Interviewer: What is the target, and where does the binder sit?

Designer: It is a DUF4142 domain-containing protein from Acetobacter, possibly just one domain of it. An 84-residue minibinder lies against two helical stretches and the loop near the target's C-terminus. All structures and outcomes here are computed predictions, not measurements.

Interviewer: The target sequence is: MNIVKKITTAAILGGLTACAMSPPPAPPTPPAPPSLSAADTTFVQTVAEANLTEVALGKIALTNAGTSGVKSFAQHAISEHTSAENRLTTIASAHGITLPTAPNEDDQKTITTLGGIKGAKFDKAYIANAIESHTNAVKLAGDEADTTSDADLKSFATDFQKIAQAHLEAAEALKNHKGHPSVYRGKRHVHAH

The starting binder, our first working design, is: MRPPSPIMLDILRLEAKEFLEDYRDLRRAAERRGKPLSAENRENLVEFARSILEIAAKFTGLPPEDQALFRRVEELAARVRAES

The first mutant swaps R to M at position 33 and I to L at 52. The binder's R33, in helix 1, rests against target H193, while I52, in helix 2, grazes target H177. How does it fare?

Designer: About equally, by prediction, so neither swap is kept. M33 has no lasting target contact, and L52 still only grazes H177. The H193 contact seems dispensable.

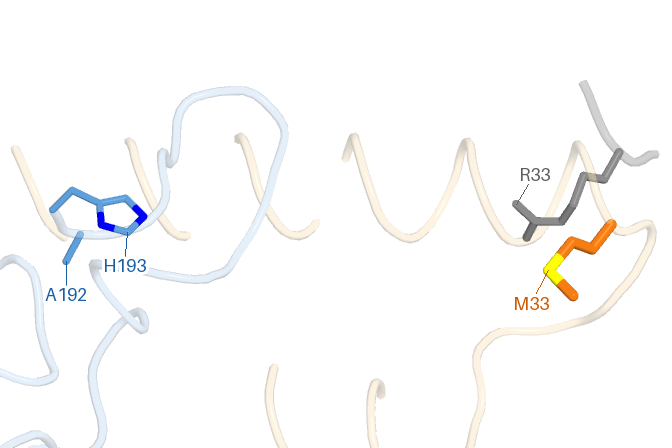
R to M at binder position 33 near target A192 and H193, with the old side chain gray, the new one orange and target residues blue. The close-ups each come from a single predicted structure, whose polar contacts are dashed; the discussion ignores those that don't recur across predictions.

Interviewer: In helix 1, E18 hydrogen-bonds to target S68, and D22 to target H180. True or false: E to D at 18 with D to N at 22 would favor binding.

Designer: True, and the predicted gain is large, so this becomes the working design. The binder shifts: D18 bonds to H180, while N22 lies against target P181 and bonds to Y184. A shorter acid and one less negative charge may fit this loop better, but the swaps come together, so neither gets sole credit.

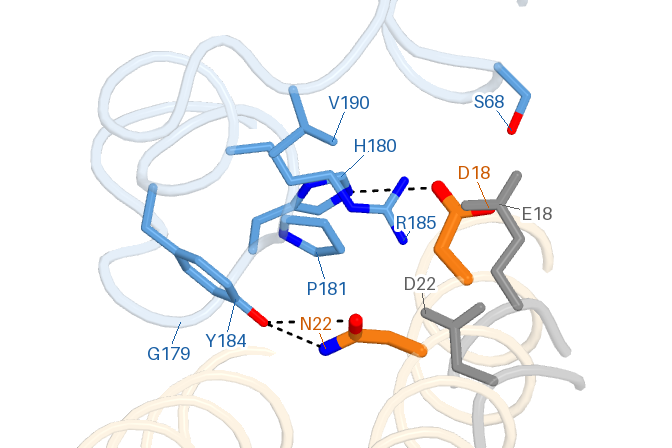
E to D at 18 and D to N at 22, with target residues including S68, H180, P181 and Y184.

Interviewer: L14, in helix 1, leans on target S68. How do you evaluate L to A at position 14?

Designer: It is expected to outperform the working design, and is carried forward. A14 still meets S68, while binder I11 gains packing with target S72, and D18 with target H180. Removing bulk probably lets the helix settle closer.

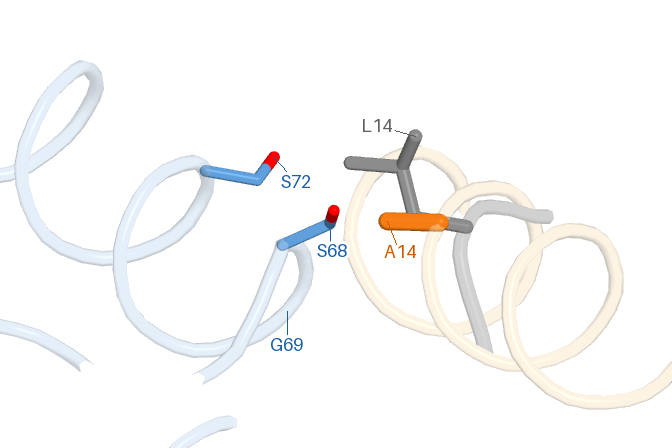
L to A at position 14, beside target S68, G69 and S72.

Interviewer: The binder's loop residue L37 has no stable target contact, and I55, in helix 2, touches target A173. Is binding diminished with L to F at 37 and I to T at 55?

Designer: No, it is predicted to be enhanced, and both swaps stay. F37 remains off the interface. T55 packs against target H177 and hydrogen-bonds to it, while binder S51 gains bonds to H177 and the K178 backbone. A small hydroxyl-bearing side chain plausibly suits the histidine, though an indirect contribution from F37 can't be excluded.

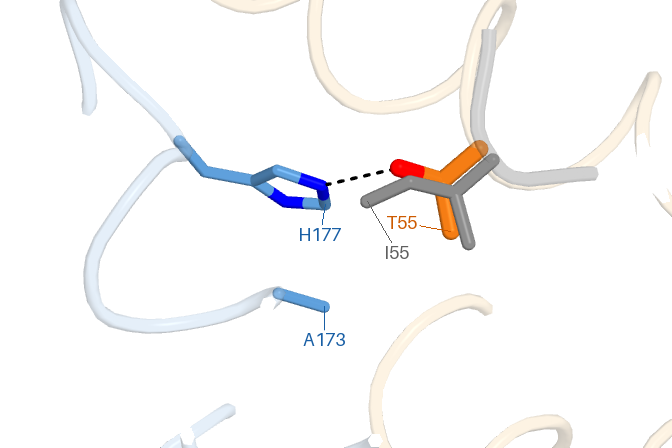
I to T at position 55, with target A173 and H177.

Interviewer: I11, in helix 1, nestles among target S72, F73, A170 and L174, and S51 has the bonds you just described. Tell me whether I to V at 11 with S to G at 51 affects binding.

Designer: It doesn't appear to in the model, so the working design stands. V11 loses A170, and G51 keeps only its backbone bond to H177. New packing elsewhere, including binder M8 on A170, may compensate.

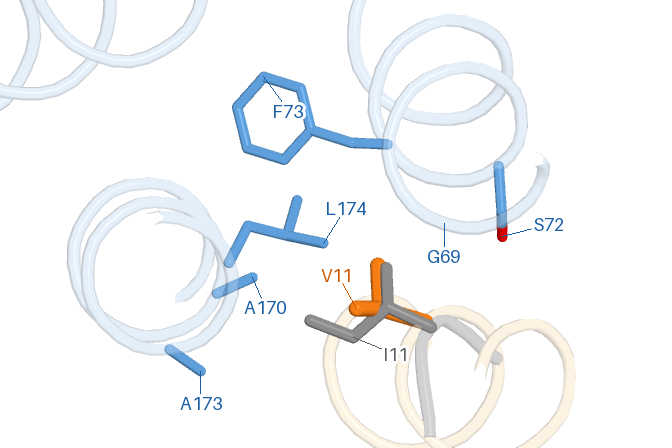
I to V at position 11, among target residues including S72, F73, A170 and L174.

Interviewer: A14 touches target S68, and E47, in helix 2, lies along target K178. How does a mutant with A to G at 14 and E to R at 47 fare?

Designer: Predicted binding is about equal, and it isn't adopted. G14 only brushes the target, while R47 still packs against K178. Tolerating a charge reversal beside lysine suggests that this contact owes little to charge.

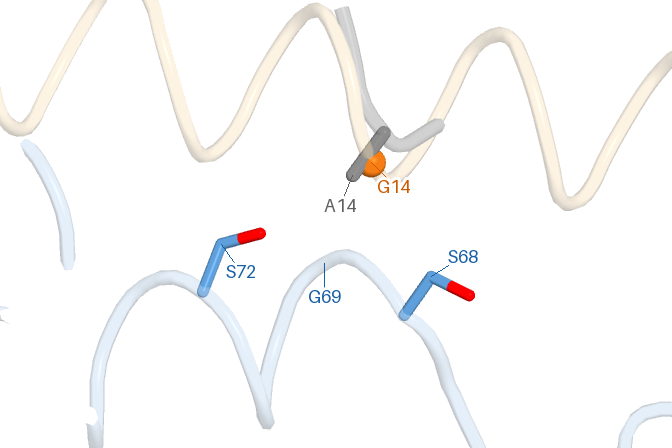
A to G at position 14, facing target S68, G69 and S72.

Interviewer: I7, in helix 1, sits against target F73, H76, A166, H167 and A170. N41, in helix 2, skims target H191. True or false: I to E at 7 with N to S at 41 would favor binding.

Designer: False; it is predicted to disfavor binding strongly, and is dropped. E7 hydrogen-bonds to H167 but loses F73 and A166, and lies near the like charge of target E80. S41 holds no contact. An acid in a largely nonpolar pocket is the likely cost, although that swap isn't isolated.

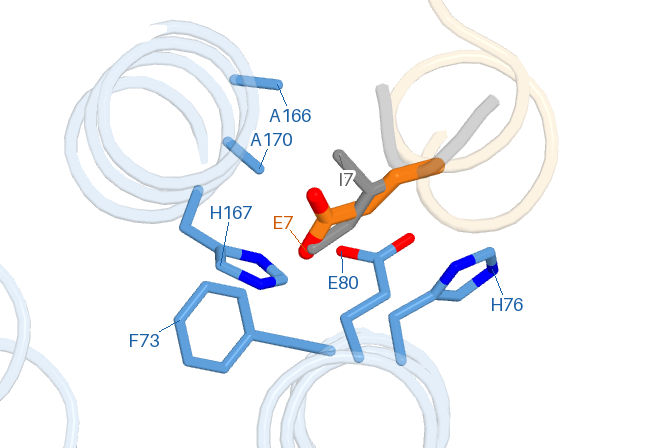
I to E at position 7, with target F73, H76, E80, A166, H167 and A170.

Interviewer: E21, in helix 1, has no regular partner on the target. Evaluate E to N at position 21.

Designer: It probably matches the working design in predicted binding, so E21 stays. N21 finds no partner either, which may explain the indifference.

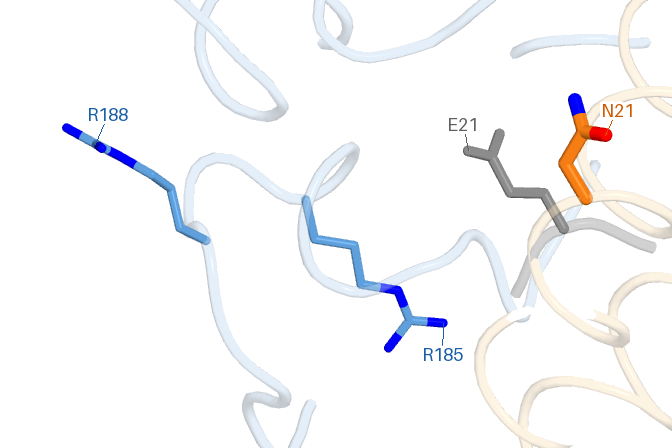
E to N at position 21, with target R185 and R188.

Interviewer: L12, also in helix 1, just reaches target H177. Is binding diminished by L to T at position 12?

Designer: Yes, predicted binding is diminished, so L12 stays. T12 makes no consistent contact, binder R2 loses its salt bridge to target E169, and T55 loses its packing on H177. Leucine may support the binder's own shape, and threonine favors helices less, but direct contacts at 12 hardly explain the result.

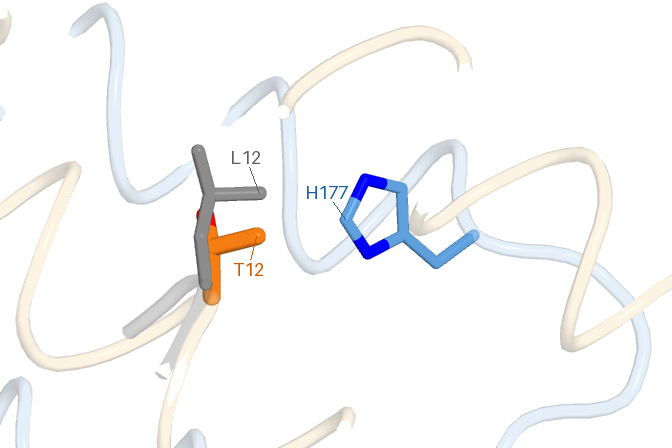
L to T at position 12, near target H177.

Interviewer: In helix 2, E40 brushes target H191 and A192, and E47 rests on target K178. Do E to L at 40 and E to H at 47 affect binding?

Designer: The prediction suggests not, and neither is kept. L40 has no persistent contact, and H47 packs against K178 as glutamate and arginine do. Position 47 looks permissive.

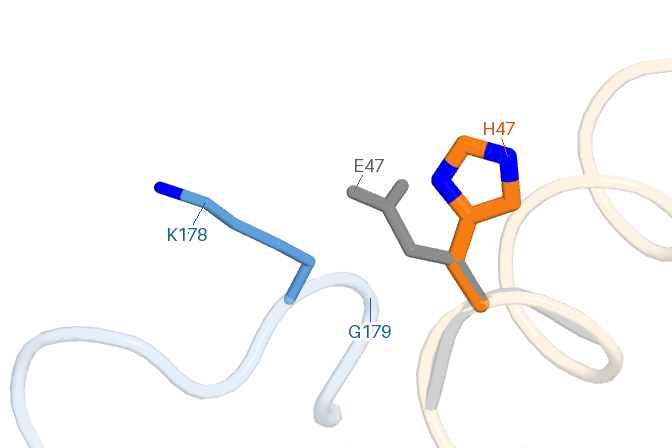
E to H at position 47, beside target K178 and G179.

Interviewer: E15, in helix 1, and S51 both touch and hydrogen-bond to target H177, and S51 also bonds to the K178 backbone. How does E to D at 15 with S to R at 51 fare?

Designer: About equally in the model, leaving the working design unchanged. The pose moves. D15 keeps an H177 bond and forms a salt bridge with K178, while R51 bonds to the backbone of target N176. Packing on target A170, K178 and P181 is lost elsewhere, so gains and losses may cancel.

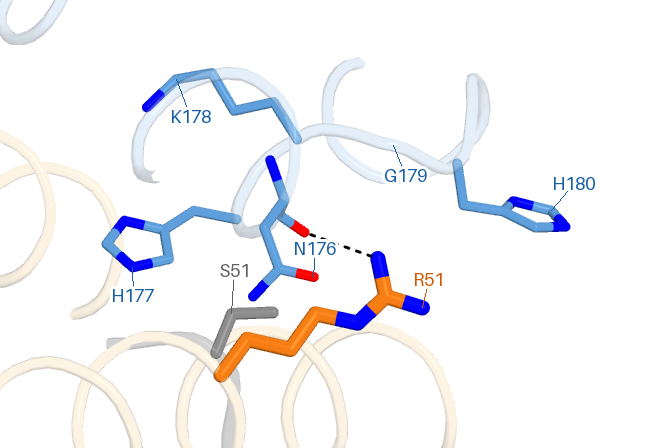
S to R at position 51, with target N176 through H180.

Interviewer: I7 occupies the pocket by target F73, and L12 grazes target H177. True or false: I to K at 7 with L to A at 12 would favor binding.

Designer: False; predicted binding is far worse, and both are discarded. The model cannot place this mutant reliably, so its contacts are unknown. Lysine probably suits that pocket poorly, as glutamate seems to, but losing L12 could also contribute.

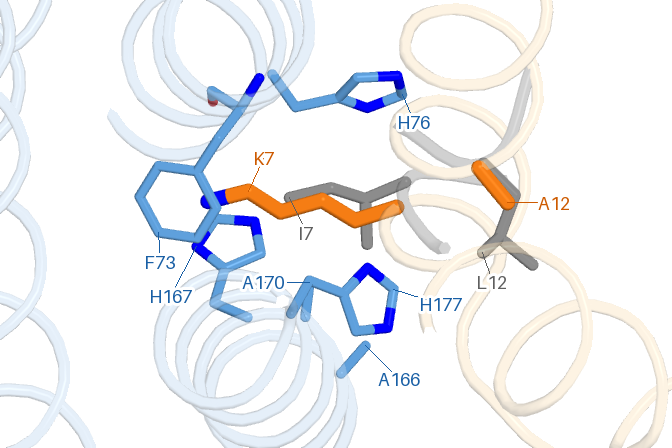
I to K at 7 and L to A at 12, overlaid on the working design's pose, with target residues including F73, H76, A170 and H177.

Interviewer: In helix 1, N22 touches target P181, and D25 forms a salt bridge with target R188. Tell me whether N to A at 22 with D to N at 25 affects binding.

Designer: Computed binding seems unaffected, so the working design holds. A22 still meets P181, while N25 gives up the salt bridge. Neither that bridge nor the amide at 22 appears essential.

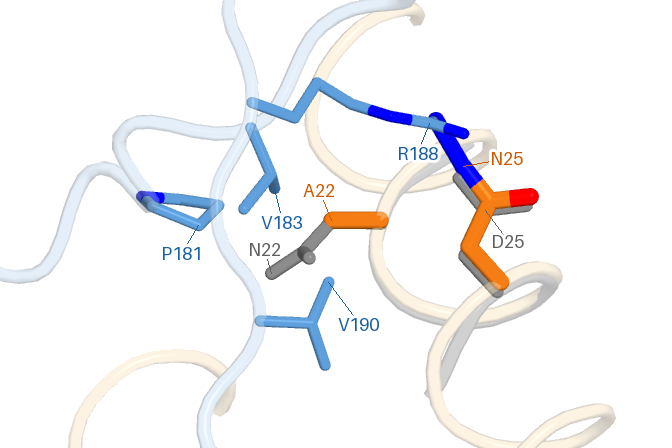
N to A at 22 and D to N at 25, with target P181, V183, R188 and V190.

Interviewer: Take I to V at 11 with N to D at 22, where I11 contacts target S72, F73, A170 and L174, and N22 contacts P181. How does it fare?

Designer: It is predicted to fare about equally, and isn't retained. V11 keeps F73 and L174, D22 only skims target P181 and Y184, and binder D18 gains a salt bridge with target R185. That D22 can return hints that D18 matters more in their earlier joint gain, though the background now differs.

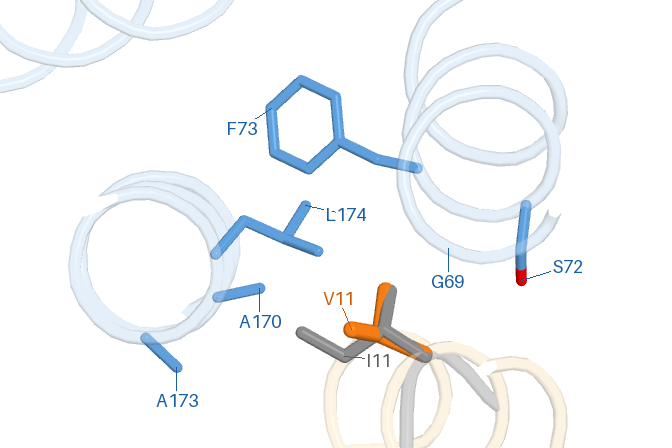
I to V at position 11, with target residues including F73, A173 and L174.

Interviewer: E21 lacks a steady partner, and E40 lightly touches target H191 and A192. Evaluate E to R at 21 with E to H at 40.

Designer: It is expected to match the working design, which stays. In a shifted pose, R21 grazes target S68, and H40 bonds to the target's V183 backbone and packs against R185. Binder F48 loses its backbone bond to K178 and its packing on H180, perhaps offsetting those additions.

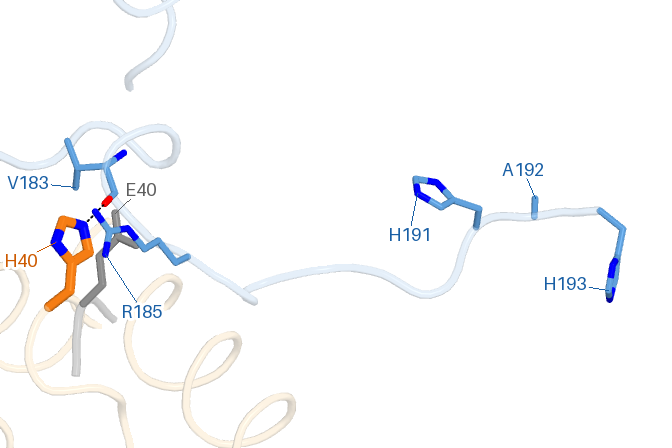
E to H at position 40, with target V183, R185 and H191 through H193.

Interviewer: E15 lies against target H177 and hydrogen-bonds to it. Is binding diminished by E to Y at position 15?

Designer: Yes, modelled binding weakens, and E15 stays. Y15 bonds to target T67 and touches G69, L174, H177 and H180. However, binder D18, F48 and S51 lose hydrogen bonds to S68, K178 and H177, respectively. The bulky ring probably disturbs its neighbors more than its own contacts repay.

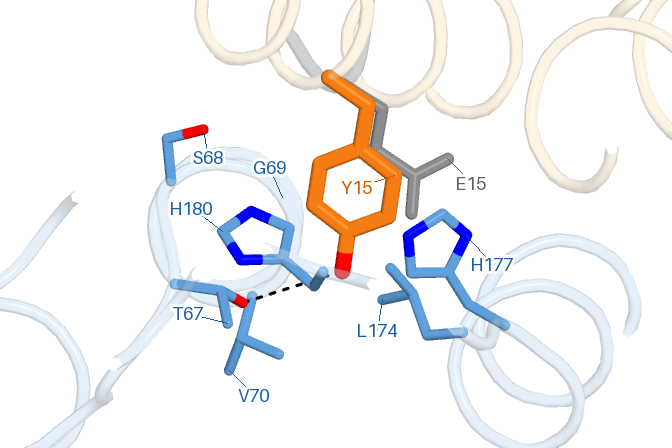
E to Y at position 15, among target residues including T67, G69, L174, H177 and H180.

Interviewer: Which design comes out best overall?

Designer: The one combining L to A at 14, E to D at 18, D to N at 22, L to F at 37 and I to T at 55. It is predicted to bind far better than the start, with a confidently modelled interface.

Its sequence is: MRPPSPIMLDILRAEAKDFLENYRDLRRAAERRGKPFSAENRENLVEFARSILETAAKFTGLPPEDQALFRRVEELAARVRAES

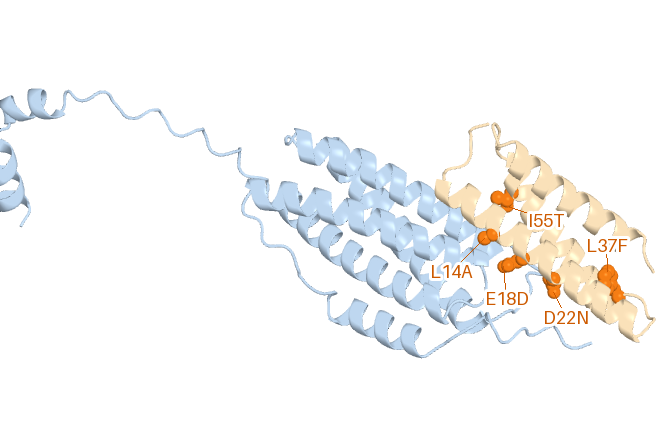
The final complex, with the target pale blue, the binder pale orange and side chains that differ from the start as orange spheres.

Interviewer: What does this target want from a binder?

Designer: The predictions favor nonpolar side chains at binder positions 7 and 11, against the target patch around F73 and A170. Isoleucine suits both, and valine seems tolerated at 11. Facing target S68, they favor a small residue at 14 and probably aspartate at 18, which hydrogen-bonds to that serine in the final design.

Around target H177 and K178, they favor a hydrogen-bond network involving an acid at binder position 15, threonine at 55 and the backbones of 48 and 51. Positions 21, 22, 25, 33, 40 and 47 look forgiving. The predictions argue against charge at 7, replacing leucine at 12 with something smaller, and a bulky ring at 15.